User: The target is dihydroorotate dehydrogenase from Pseudomonadota.

Target sequence: MIFKIVPRPEWEAQSGDYHGSAHDRADGFLHFSTAAQLPETLRLYYAGQDDLMLVAVEADALGAALKWERSQSRAEDFPHLYAPLSCDAMKWARPLLRKPDGSFDIPL

Starting nanobody: QLQLVESGGGLVQAGGSMRLSCAASGSIIFYSMGWHRQAPGKQRELVAAISDLGTFYDDSVKGRFTISRDNTKNTVYLQMNSLKVEDTAVYYCARKVSGLDDNLYWGQGTQVTVSS

A model of the two together, with the target as the first chain:
Amino acid sequence: MIFKIVPRPEWEAQSGDYHGSAHDRADGFLHFSTAAQLPETLRLYYAGQDDLMLVAVEADALGAALKWERSQSRAEDFPHLYAPLSCDAMKWARPLLRKPDGSFDIPL
Amino acid sequence: QLQLVESGGGLVQAGGSMRLSCAASGSIIFYSMGWHRQAPGKQRELVAAISDLGTFYDDSVKGRFTISRDNTKNTVYLQMNSLKVEDTAVYYCARKVSGLDDNLYWGQGTQVTVSS
Repeated sequence: MIFKIVPRPEWEAQSGDYHGSAHDRADGFLHFSTAAQLPETLRLYYAGQDDLMLVAVEADALGAALKWERSQSRAEDFPHLYAPLSCDAMKWARPLLRKPDGSFDIPL
Repeated sequence: QLQLVESGGGLVQAGGSMRLSCAASGSIIFYSMGWHRQAPGKQRELVAAISDLGTFYDDSVKGRFTISRDNTKNTVYLQMNSLKVEDTAVYYCARKVSGLDDNLYWGQGTQVTVSS
């Protein structure tokens, strides 16, 4: 299981396959995380953002377009999808809500 | 080893147009291809990118530049219209290297000079 953090307006505006954020399109791949990678990713890149969705995807459904690539700054491999995310590959989508201390309550 | 060969650069007057080509020696399917530029004394910057996700443009070139590709010819194009003197740079074709952030396969570059 791999996960994508998506702003709710982008999630709700999609029709068919999801083509990623402007940042994803600049890089040319969809950025994903493992469950273990989510807390640090949320802390580093989403700390000031609300109204987020967590989208769960079965990695085995994605084929050769899914590549595990090393992040130099994070010193570990991250799942990168070099194709649009098919609606059929999505297992679930859940809101990312905040706990009272302001951190995200990850809905795994 | 992947090779990228840029062509189409040269001298053009401001307001003019130019089309760059980048021929890849291997498949570009399932990869992100891009054009970067480096002006004298500046760092290399992403100008445009294309993949199966679609296209990306830097704000400085939106509406003037168009990136496209032909996957059967493993070729990427950059159509540059309404050129400005500040577009003067060496333009590099690039592809992401699997396994490392910020690493790209680079072409040798093609000079674009926009005269006033």

Every structure and binding outcome here is computed rather than measured.

Numbering each chain sequentially, what does S51F in the binder's CDR2 do?

Model: S51F is predicted to destabilize the complex. The binder cannot be placed reliably with either the small serine or the bulky phenylalanine, so no contacts explain the loss. The starting design stays.

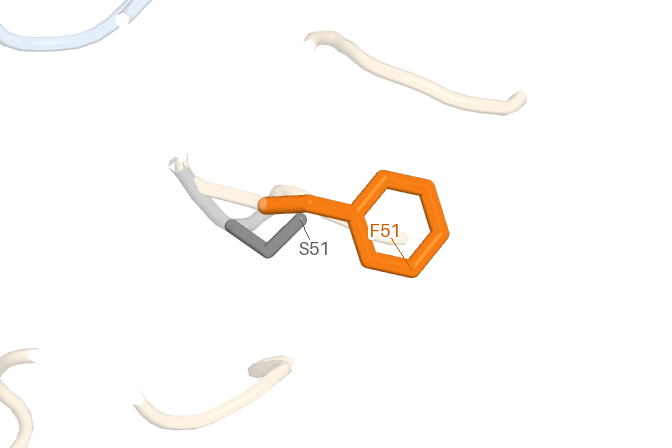
S51F with the old binder laid onto the new pose, the old side chain gray and the new one orange; target residues, otherwise blue, are too distant to draw. Only one of the repeated predictions is pictured each time, with dashes for its possible hydrogen bonds; the text follows the consensus of the predictions, so the two can differ.

User: What about L100Y in CDR3?

Model: L100Y leaves predicted affinity about the same. Exchanging an aliphatic side chain for an aromatic one still gives no dependable binding position, and Leu100 is kept.

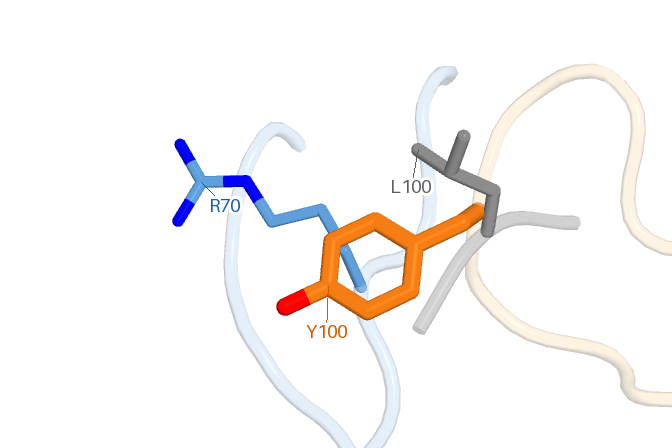
L100Y with target Arg70.

User: And L53I together with F56N, both in CDR2?

Model: L53I with F56N is expected to hurt. This variant moves a branch point at position 53 and trades a ring for a short amide at 56. Its placement remains uncertain, and neither replacement can be blamed alone. Both are dropped.

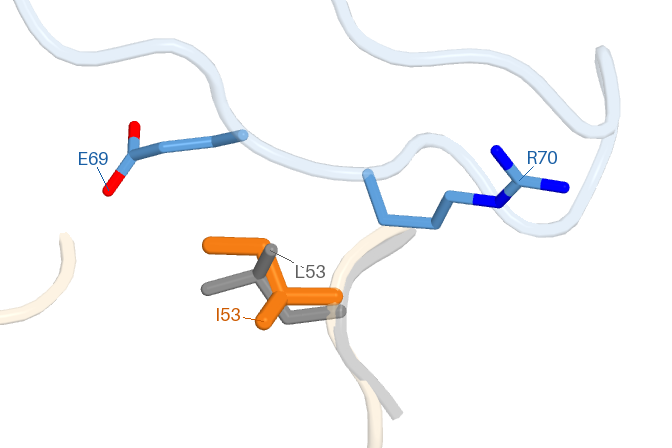
L53I with target Glu69 and Arg70, the old binder laid onto the new pose.

User: What happens with V97D and L104A in CDR3?

Model: With V97D and L104A, predicted affinity rises. The binder now takes up a well-defined position, in which its Asp97 grazes target Tyr82 and its Ala104 makes no consistent contact. Such sparse contacts do not explain the gain. Less hydrophobic bulk may let the loop arrange itself differently, but the two effects cannot be separated. This becomes the best design so far.

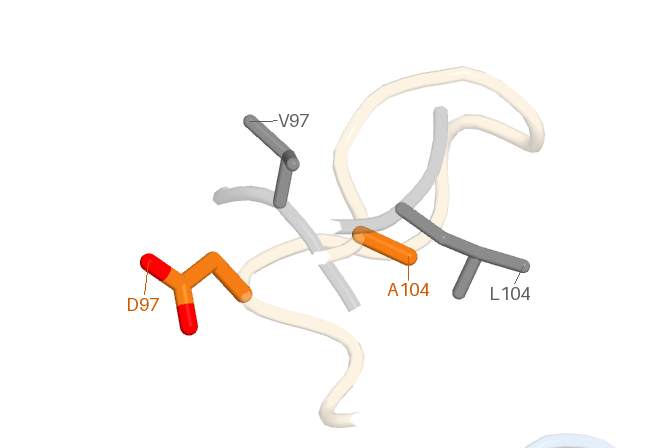
V97D and L104A, with no target residue near enough to draw.

User: Building on that, what do F56R in CDR2 and G99S in CDR3 do?

Model: F56R with G99S is expected to make little difference. Binder Phe56 rests against target Arg25 and Ala26 in a helix, while Arg56 keeps only Ala26. Binder Gly99 makes backbone hydrogen bonds to target Glu69 and Tyr82, whereas Ser99 lies against target Arg70.

Elsewhere, CDR1 gains contact with target Ala64, Ala65 and Lys67, while binder Leu46, Leu53 and Leu100 lose some packing. These shifts may cancel out. Neither replacement is kept.

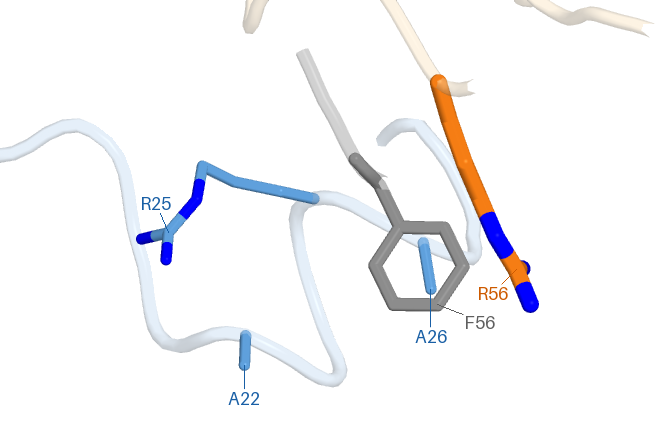
F56R with target Ala22, Arg25 and Ala26.

User: How does L100Y fare in this background?

Model: L100Y again leaves predicted affinity essentially level. Binder Leu100 touches target Arg70 and Ser71, and tyrosine retains only Ser71. New hydrogen bonds link binder Phe30 to target Lys67 and binder Ser32 to target Asp27, perhaps offsetting that loss. Leu100 stays.

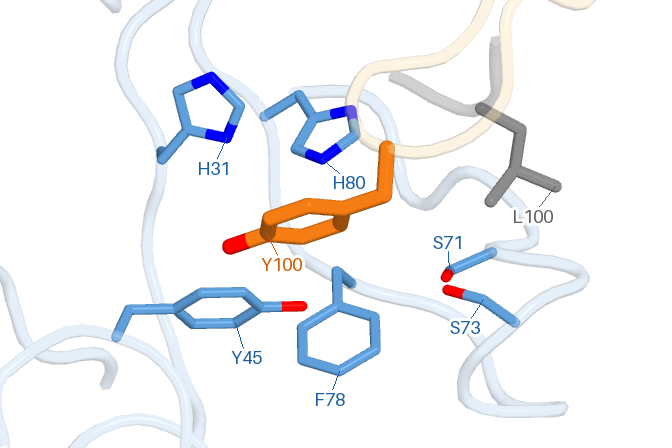
L100Y with target residues including Ser71, Phe78 and His80, the old binder laid onto the new pose.

User: What about F56G?

Model: F56G is predicted to destabilize the complex severely. Glycine removes the ring that covers target Arg25 and Ala26, and the binder no longer has a reliable placement. Since the arginine variant is tolerated, the likely need is a side chain long enough to lie against this helix. Phe56 is retained.

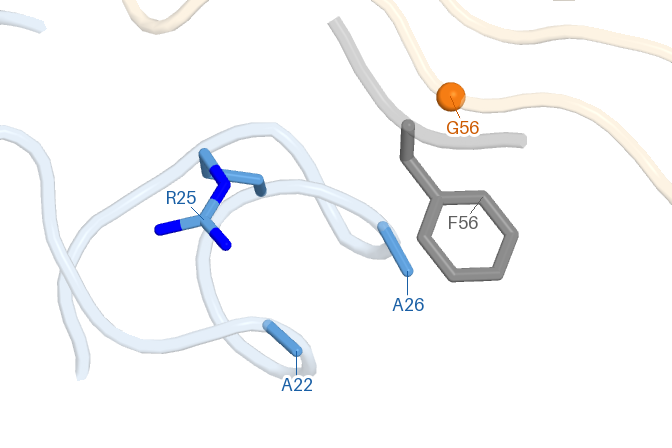
F56G with target Ala22, Arg25 and Ala26.

User: And D97Y in CDR3?

Model: D97Y is predicted to be roughly neutral. Where aspartate brushes target Tyr82, tyrosine leans on target Glu69. CDR1 picks up contacts with target Asp27, Ala65 and Lys67, but binder Gly99 loses its hydrogen bond to target Glu69 and binder Leu100 leaves target Arg70. A negative charge at position 97 therefore seems unnecessary, though Asp97 is carried on.

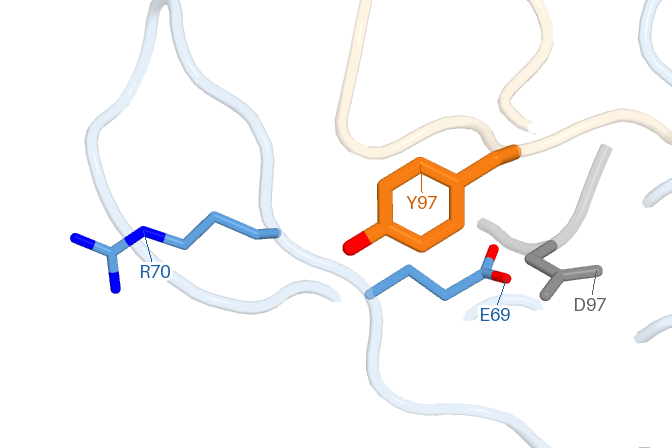
D97Y with target Glu69 and Arg70, the old binder laid onto the new pose.

User: What does L53G do in CDR2?

Model: Predicted affinity falls sharply with L53G. The leucine nestles among target Asp24, Arg25, Gly28, Phe29, Leu30, Ala83 and Pro84. With glycine, no trustworthy binding position remains, probably because this largely nonpolar pocket is left empty and the loop becomes more flexible. Leu53 stays.

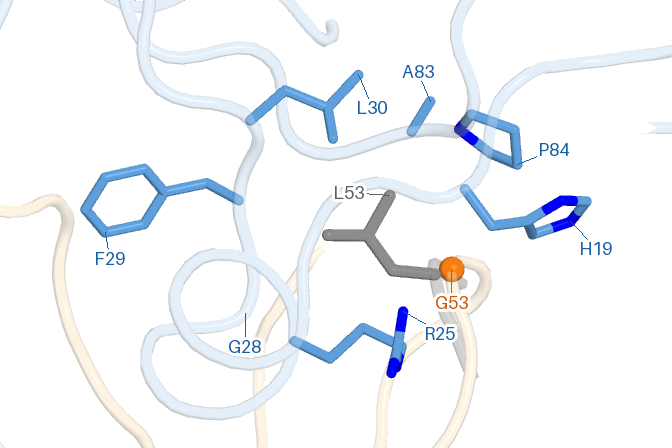
L53G laid onto the earlier design's pose, with target residues including Phe29, Leu30 and Pro84.

User: How about L53F combined with S98T in CDR3?

Model: L53F with S98T is expected to hurt badly. Beforehand, binder Leu53 fills its pocket and binder Ser98 lightly touches target Glu69 and Tyr82; afterwards, the placement is uncertain. The ring may be too large for the pocket, or threonine's extra methyl may crowd its neighbours, and this variant cannot tell which. Neither is kept.

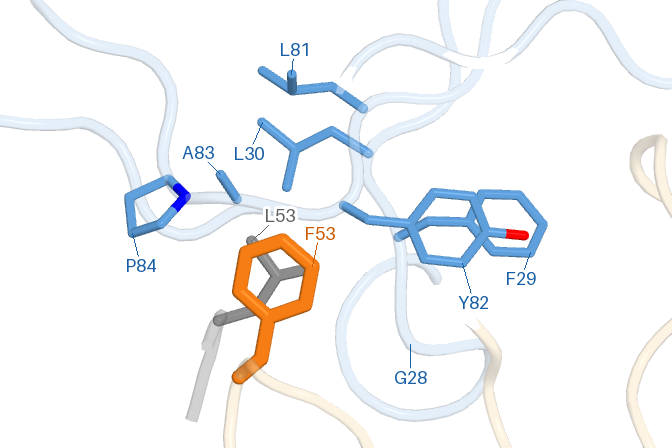
L53F with target residues including Phe29, Leu30, Tyr82 and Pro84.

User: What is the effect of S32G in CDR1?

Model: S32G is predicted to stabilize the complex greatly. The serine skims target Ala26, Asp27 and Gly28, while glycine skims Asp27, Gly28 and Tyr82, and binder Ala49 comes to rest on target Ala26.

However, binder Lys96 loses its salt bridge to target Asp27, and binder Asp97 approaches the like-charged target Glu69. Binder Gly99 also loses its hydrogen bond to that glutamate, and binder Leu100 its contact with target Arg70. The contacts thus explain the gain poorly, though glycine may permit a closer fit or an easier backbone conformation. This is now the best design so far.

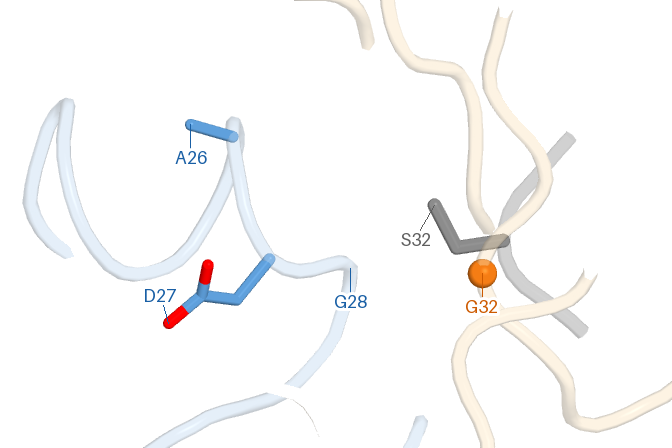
S32G with target Ala26, Asp27 and Gly28.

User: With Gly32 in place, what does S51F do?

Model: S51F makes predicted affinity fall steeply. Binder Ser51 sits against target Gly28, and with phenylalanine the binder loses its defined position. There is probably too little room for a ring, which also fits the earlier result for this replacement. Ser51 remains.

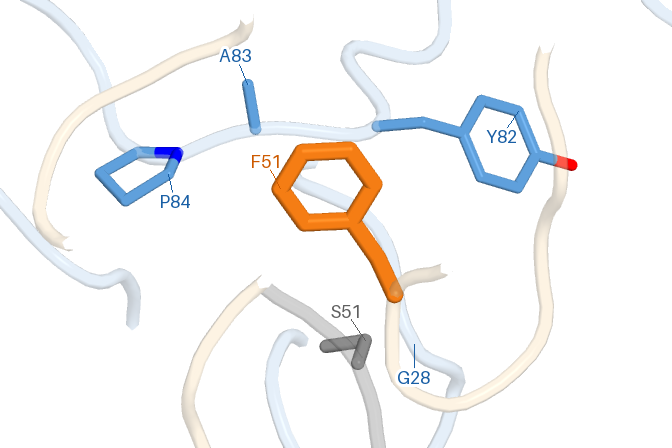
S51F with target Gly28, Tyr82, Ala83 and Pro84.

User: And F30V in CDR1?

Model: F30V is expected to help a great deal. Phenylalanine lies against target Ala65, whereas the smaller valine makes only glancing contact with target Lys67 and Tyr82. Binder Asp97 is also no longer close to target Glu69. Shedding the ring may let the loops settle with less charge repulsion, although valine's own contacts explain little. This variant becomes the best design so far.

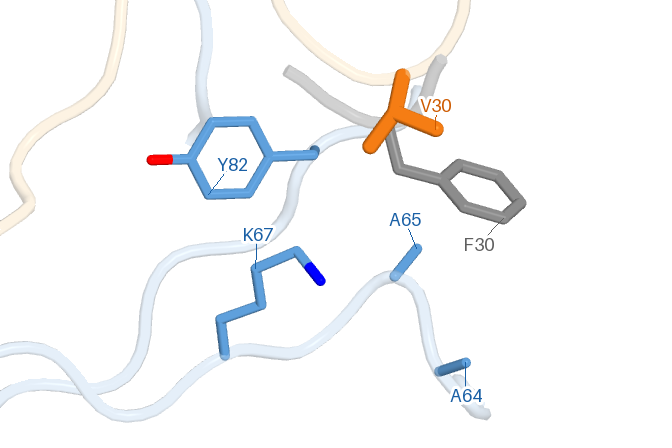
F30V with target Ala64, Ala65, Lys67 and Tyr82.

User: What about the same exchange in CDR2, F56V?

Model: F56V is predicted to destabilize the complex strongly. Binder Phe56 now spans target Ala22, Arg25 and Ala26, and with valine the binder cannot be positioned with confidence. Hydrophobicity alone appears insufficient, as a short, branched side chain probably cannot reach along the helix. Phe56 is kept.

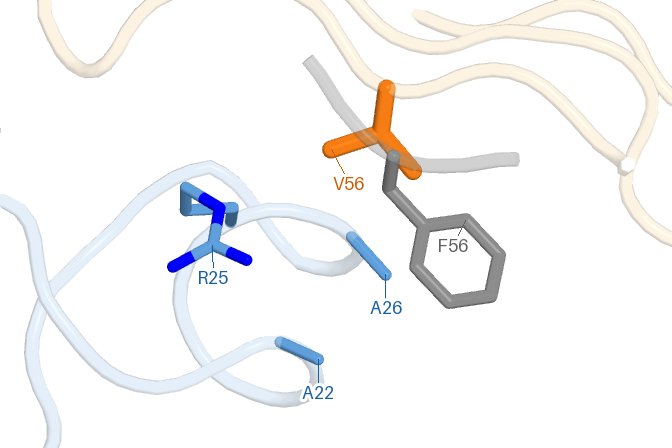
F56V with target Ala22, Arg25 and Ala26.

User: What do D52W and G54D do together in CDR2?

Model: D52W with G54D brings a large fall in predicted affinity. Binder Asp52 only brushes target His19 and Pro84, and binder Gly54 just reaches target Arg25, yet the variant has no reliable placement. Both flank binder Leu53, so added bulk or a less flexible turn could unseat it. Either replacement might be responsible, and both are dropped.

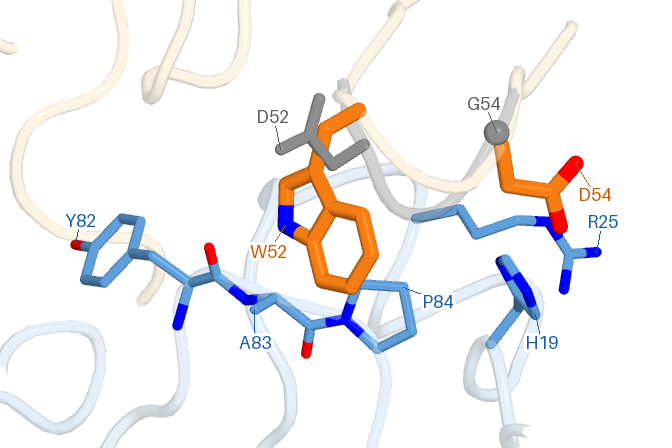
D52W and G54D laid onto the earlier design's pose, with target residues including His19, Arg25 and Pro84.

User: And D52S alone?

Model: With D52S, predicted affinity holds about steady. Serine keeps the light contact with target His19 and Pro84 and extends it to Tyr82 and Ala83, while binder Leu53 loses its backbone hydrogen bond to target His19. The charge at position 52 seems dispensable, but Asp52 stays.

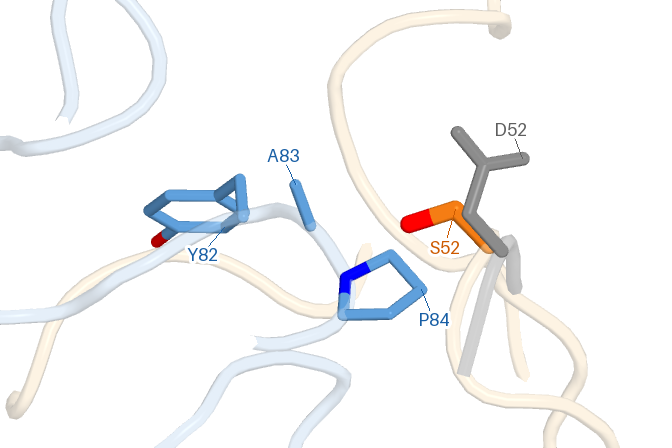
D52S with target Tyr82, Ala83 and Pro84.

User: Which design is best overall?

Model: The one carrying F30V, S32G, V97D and L104A, whose predicted affinity is far above that of the start.

Final sequence: QLQLVESGGGLVQAGGSMRLSCAASGSIIVYGMGWHRQAPGKQRELVAAISDLGTFYDDSVKGRFTISRDNTKNTVYLQMNSLKVEDTAVYYCARKDSGLDDNAYWGQGTQVTVSS

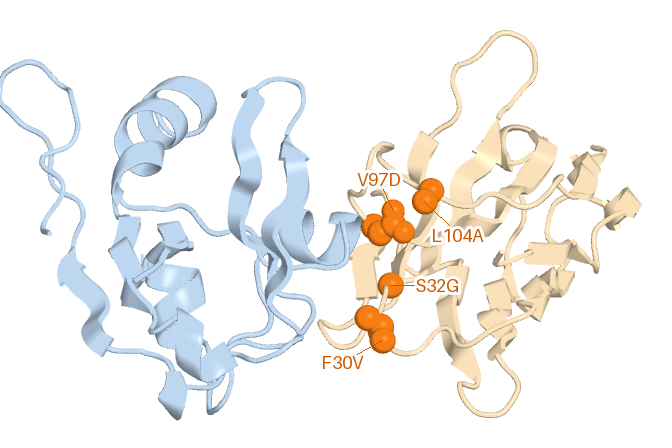
The whole final complex, with the target pale blue, the binder pale orange and side chains that differ from the start as orange spheres.

User: What does this target want from a binder?

Model: The predictions favor an interface anchored by CDR2. That means leucine at binder position 53, in the pocket around target Phe29, Leu30 and Pro84, and a long side chain such as phenylalanine at 56, against the target helix at Arg25 and Ala26. Binder Leu46 and Ala49 also meet that helix, as does a backbone hydrogen bond from binder Thr55.

In CDR3, the small, polar Ser98 is modelled hydrogen-bonding to target Glu69, His80 and Tyr82, and Lys96 lies against target Asp27. In CDR1, the aromatic Tyr31 rests on target Lys67 and Tyr82. No variant isolates these roles.

Around that core, the predictions favor compact binder residues: valine at 30, glycine at 32 and serine at 51. Asp97 and Ala104 are favored as a pair, while tyrosine at 97 or 100 and serine at 52 are tolerated. The predictions argue against phenylalanine at 51, glycine at 53, and glycine or valine at 56. Paired replacements suggest, less firmly, avoiding other side-chain shapes at 53 and extra bulk beside it.